The target is a DUF1488 domain-containing protein from Bradyrhizobium.

Target sequence: MPKSRSSRAQQRFAADKPDDSQHCPAGLDWDDLMPLTRDRIIGHDLERLAFRFTMLNEGEAVHCQISDAAMDELAGMQGTESSARQAQFLSLRETIERIASEIYDEAPRVQGYVVRIFMRHLGR

Starting nanobody, numbered sequentially along the chain: QLQLVESGGGLVQAGGSLRLSCTASGSANRMGWFRQGPGKEREFVAVITWRDGNTYYVDSVKGRFTISRDNAKNTLYLQMNSLKSEDTAVYYCAARELEDLLTDYWGKGTRVTVSS

All structures and changes in binding described here are computational predictions, and none has been confirmed by measurement.

Trial 1. Does the binder edit Arg96→Met bring about stronger binding than that of the baseline, here the starting design?

Result: No, predicted binding weakens. Arg96 rests against target Trp30 and forms salt bridges with target Asp31 and Glu102. The variant cannot be placed reliably on the target, plausibly because neutral methionine cannot pair with these acids.

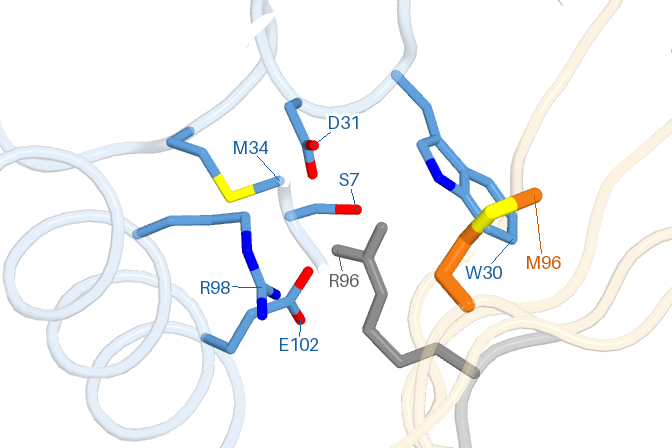
Arg96→Met laid onto the earlier pose near target Trp30, Asp31 and Glu102, with the old side chain gray, the new one orange and target residues blue. These views use one predicted model apiece and draw its polar contacts as dashes; the text goes by what most predictions agree on, which may be fewer bonds.

Trial 2. Would Arg96→Tyr be a step backward for this binder?

Result: Yes, modelled binding worsens, and no dependable pose emerges. Tyrosine offers a ring and a hydroxyl but no charge. Both replacements suggest that Arg96's salt bridges outweigh any repulsion from nearby target Arg98.

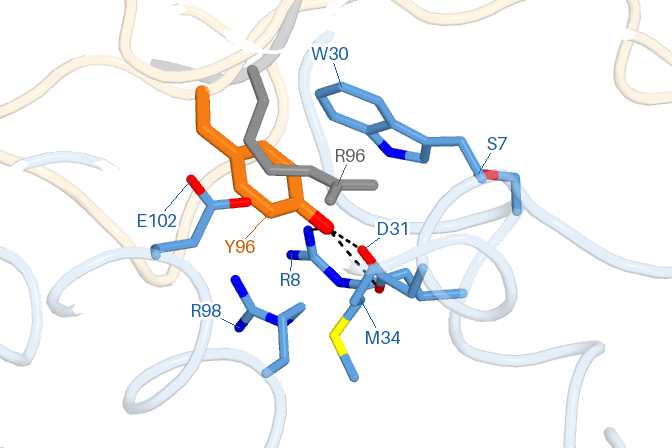
Arg96→Tyr with target Trp30, Asp31, Arg98 and Glu102.

Trial 3. Is the Leu102→Tyr variant likely to gain or lose affinity for the target?

Result: It is predicted to lose affinity. Leu102 sits against a hydrophobic patch formed by target Leu74, Ile99 and Leu122. Tyrosine may be too bulky or polar there, though its own contacts are uncertain.

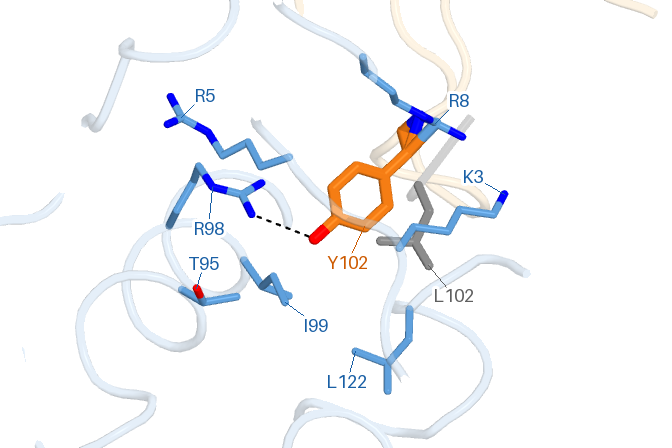
Leu102→Tyr with target Thr95, Ile99 and Leu122.

Trial 4. Does Met31→Asp make the binder hold more tightly than the baseline?

Result: No, computed binding weakens. Met31 only grazes target Trp30, and the variant has no trustworthy pose, so contacts explain little. A charge here might disturb the nanobody's own packing.

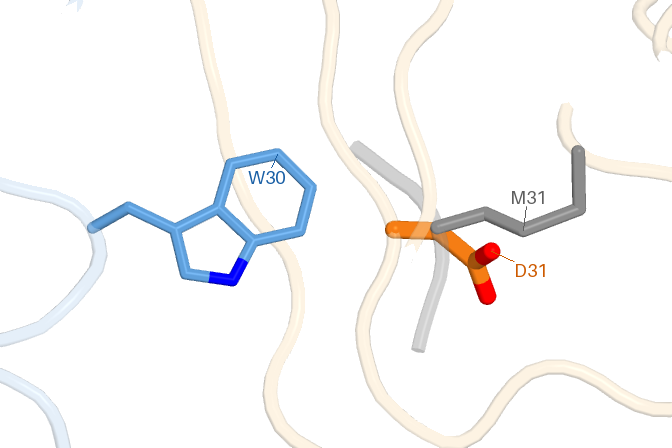
Met31→Asp with target Trp30.

Trial 5. Would Leu102→Ala set the binder back?

Result: Yes, binding is expected to worsen. The variant's placement is unclear, but a lone methyl group probably cannot cover target Leu74, Ile99 and Leu122 as leucine does.

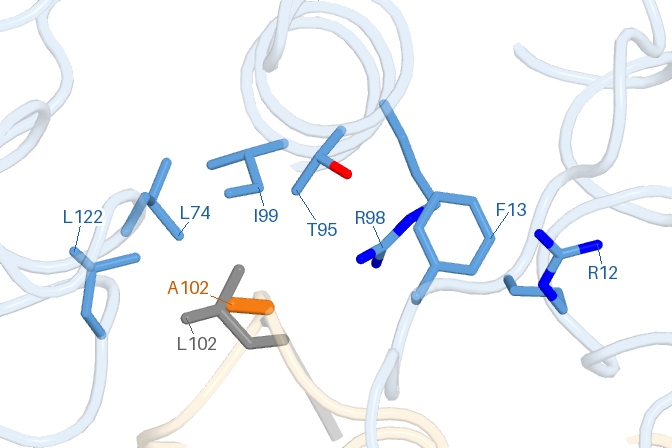
Leu102→Ala with target Leu74, Ile99 and Leu122.

Trial 6. Is affinity likely to rise or fall with Leu102→Trp?

Result: It is predicted to fall. Leucine's hydrophobic contacts give way to an unresolved pose. Tryptophan is also largely nonpolar, which suggests that size and shape matter alongside hydrophobicity.

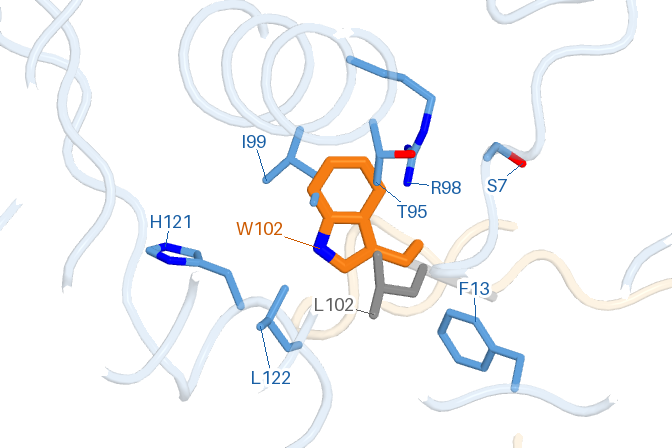
Leu102→Trp laid onto the earlier pose near target Ile99, His121 and Leu122.

Trial 7. Does Leu101→Pro strengthen binding relative to the baseline?

Result: No, modelled binding weakens. Leu101 lies against target Glu102, Ile103 and His121, while its backbone hydrogen-bonds to target Arg98 and the His121 backbone. Proline lacks an amide hydrogen and restricts the loop, which may explain why no convincing complex forms.

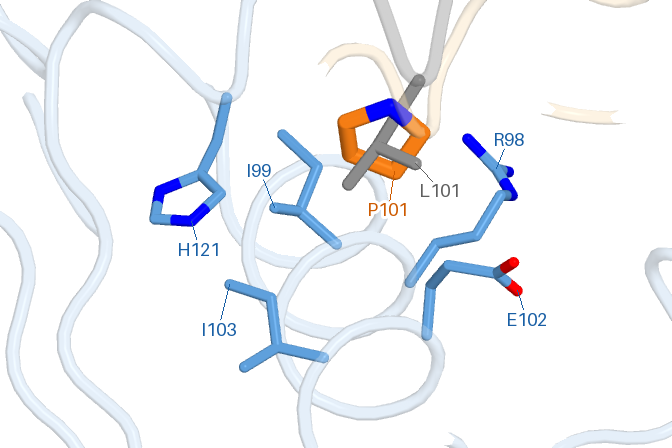
Leu101→Pro with target Arg98, Ile103 and His121.

Trial 8. Would Arg30→Glu be a step backward?

Result: Yes, predicted binding worsens. Binder Arg30 hydrogen-bonds to the backbone of target Trp30 and forms salt bridges with target Glu102 and Asp105. Glutamate would probably repel these acids, and the variant's pose is left in doubt.

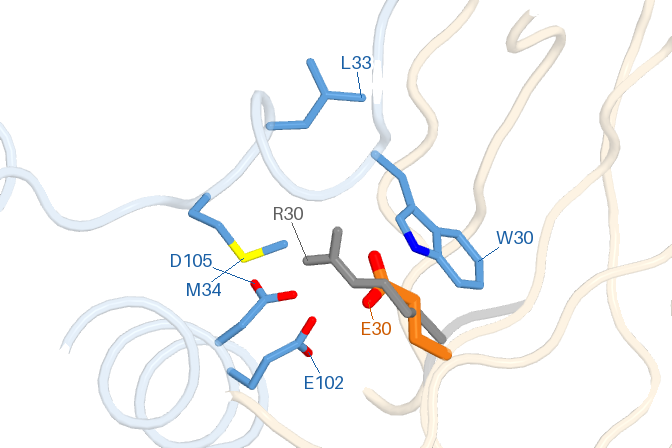
Arg30→Glu laid onto the earlier pose near target Trp30, Glu102 and Asp105.

Trial 9. Is the Leu102→Glu variant likely to gain or lose affinity?

Result: It is expected to lose affinity. No reliable arrangement is found, and burying a carboxylate in leucine's hydrophobic patch would presumably be costly. The starting design remains the baseline.

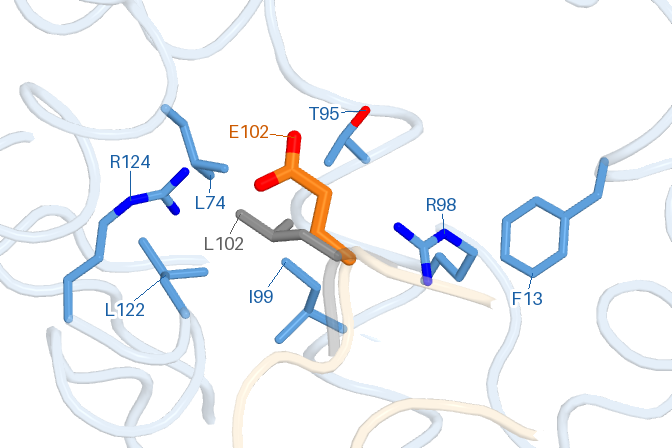
Leu102→Glu with target Leu74, Ile99 and Leu122.

Trial 10. Does Asp52→Arg bring about stronger binding than that of the baseline?

Result: Yes, far stronger binding is predicted, and the edit is carried forward. Asp52 forms a salt bridge with target Arg109, whereas Arg52 lies against target Glu106. The binder shifts, gaining a hydrogen bond from its Asn54 to target Asp105 and a salt bridge from its Glu99 to target Arg120. Hydrogen bonds from Asn29 to target Glu102 and from Glu99 to target Gly123 disappear. A positive side chain may suit this mostly acidic stretch, even at the cost of an existing salt bridge.

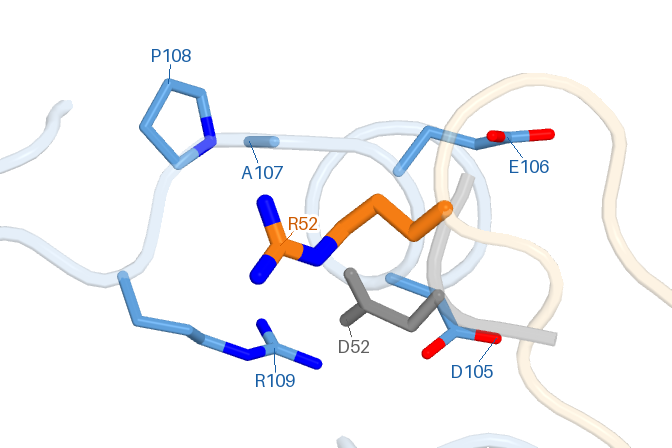
Asp52→Arg with target Asp105, Glu106 and Arg109.

Trial 11. Would Gly32→Asp be a step backward from the new baseline?

Result: Yes, computed binding worsens sharply. Binder Gly32 makes only glancing contact with target Trp30. The variant cannot be positioned with confidence, perhaps because a charged side chain is poorly accommodated near that ring.

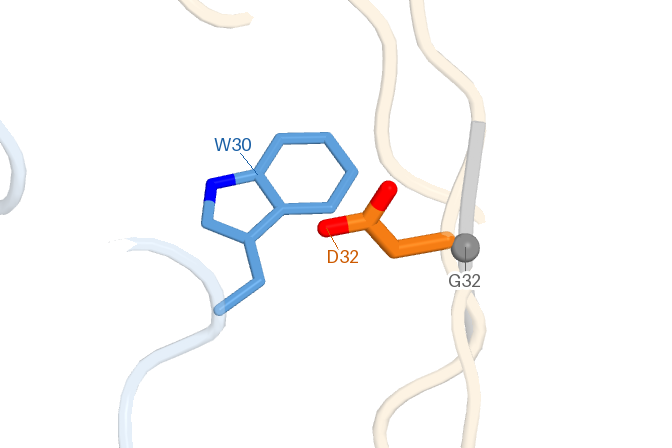
Gly32→Asp laid onto the earlier pose near target Trp30.

Trial 12. Is Glu97→Thr likely to raise or lower affinity?

Result: It is predicted to raise affinity, and it joins the baseline. Neither residue touches the target consistently, so the effect appears indirect, perhaps through loop shape or reduced negative charge. As the pose shifts, binder Arg30 and Arg51 gain hydrogen bonds to the target backbone at Leu33 and Glu106, respectively, and binder Val47 meets Leu33. Binder Glu99 loses its salt bridge with target Arg120, and Leu101 its packing against target His121.

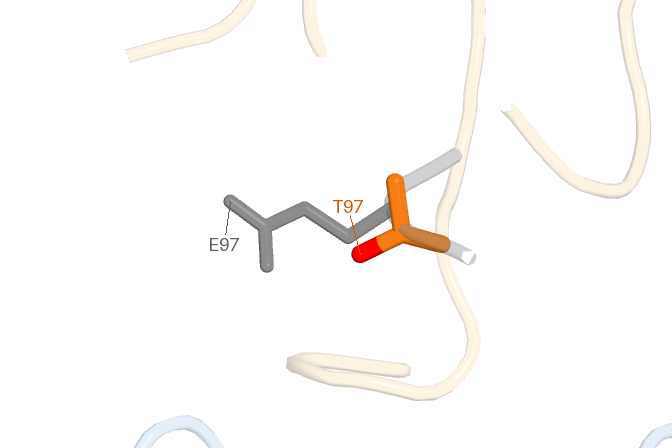
Glu97→Thr with the old binder laid onto the new pose and no target residue close enough to draw.

Trial 13. Does Gly32→Phe give tighter binding than the baseline?

Result: No, predicted binding weakens. Where glycine just brushes target Trp30, phenylalanine reaches target Leu28, and the binder moves. Its Arg30 gains a salt bridge with target Asp105 but loses its hydrogen bond to the Trp30 backbone. Binder Arg51 parts from target Ala107, and Arg52 loses a salt bridge it makes with Asp105 in the baseline. Taken with Gly32→Asp, this suggests there is little room here.

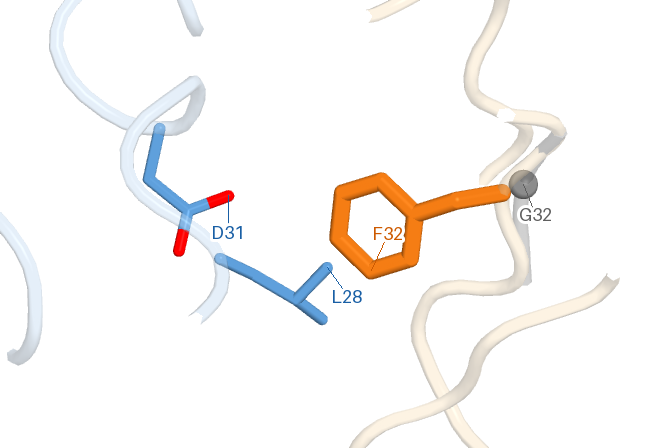
Gly32→Phe near target Leu28 and Asp31, with the old binder laid onto the new pose.

Trial 14. Would Asn29→Ser set this binder back?

Result: No, it is a predicted step forward, and the edit is kept. Both residues lie against target Glu106. The pose adjusts so that binder Arg30 replaces Arg52 in pairing with target Asp105, while binder Leu98 loses contact with target Ile103. The smaller serine may allow better seating, though these exchanges do not clearly explain the gain.

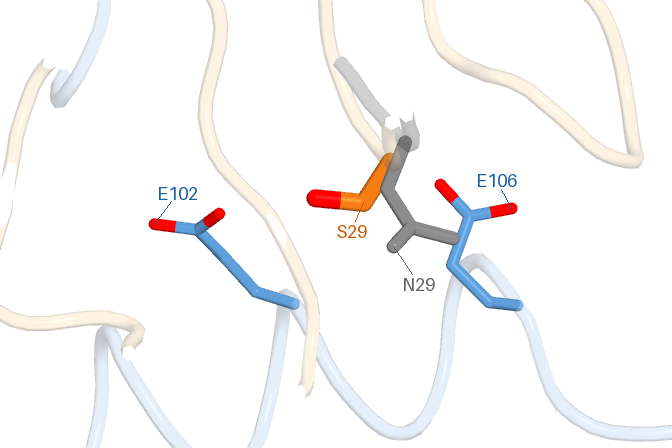
Asn29→Ser with target Glu102 and Glu106.

Trial 15. Is the Arg51→Ile variant likely to gain or lose affinity?

Result: It is expected to lose affinity. Isoleucine keeps the packing against target Glu106 and the hydrogen bond made by its own backbone. It lacks arginine's side-chain hydrogen bond to the Glu106 backbone and its contact with target Ala107, which probably accounts for the decline. Elsewhere, binder Phe44 replaces Val47 against target Leu33.

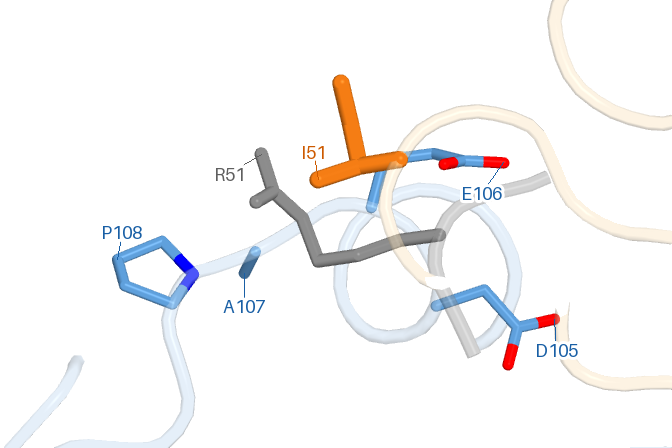
Arg51→Ile with target Glu106 and Ala107.

Trial 16. Does Asp100→Gly bring about stronger binding than that of the baseline?

Result: No, modelled binding weakens. Asp100 rests against target Leu122 and Gly123, which glycine hardly reaches. Glycine may also loosen the loop that presents binder Leu101 and Leu102.

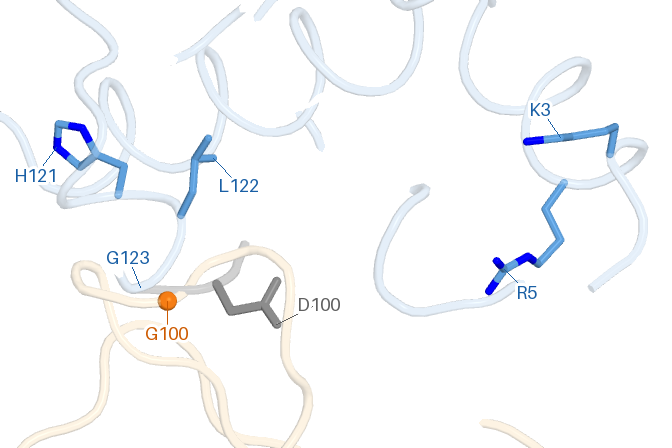
Asp100→Gly with target His121, Leu122 and Gly123.

The best design in the series carries Asn29→Ser/Asp52→Arg/Glu97→Thr and is predicted to bind far better than the start.

Its sequence: QLQLVESGGGLVQAGGSLRLSCTASGSASRMGWFRQGPGKEREFVAVITWRRGNTYYVDSVKGRFTISRDNAKNTLYLQMNSLKSEDTAVYYCAARTLEDLLTDYWGKGTRVTVSS

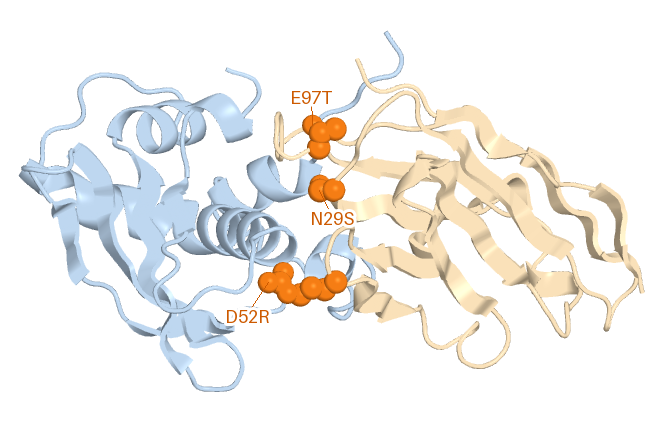
The whole final complex, with the target pale blue, the binder pale orange and the side chains of Asn29→Ser/Asp52→Arg/Glu97→Thr as orange spheres.

The predictions favor a binder that meets this target's acidic surface with arginines. Binder Arg30 pairs with target Glu102 and Asp105, and binder Arg96 with target Asp31 and Glu102. In the best design, Arg51 and Arg52 add hydrogen bonds to the target backbone from Tyr104 to Ala107. Serine is preferred to asparagine at binder position 29, and threonine to glutamate at 97, probably for indirect reasons.

They also favor well-fitted hydrophobic contacts: binder Leu101 against target Ile99 and Ile103, and binder Leu102 against target Leu74 and Leu122, with Asp100 retained alongside. Binder Phe34, Phe44, Val47 and Ala94 surround target Trp30, although no trial tests them.

The changes to avoid in the binder, on these predictions, are removing or reversing the positive charge at 30, 51 or 96, aspartate at 31, a charged or bulky residue in place of Gly32, glycine at 100, proline at 101, and a tiny, aromatic or acidic side chain at 102.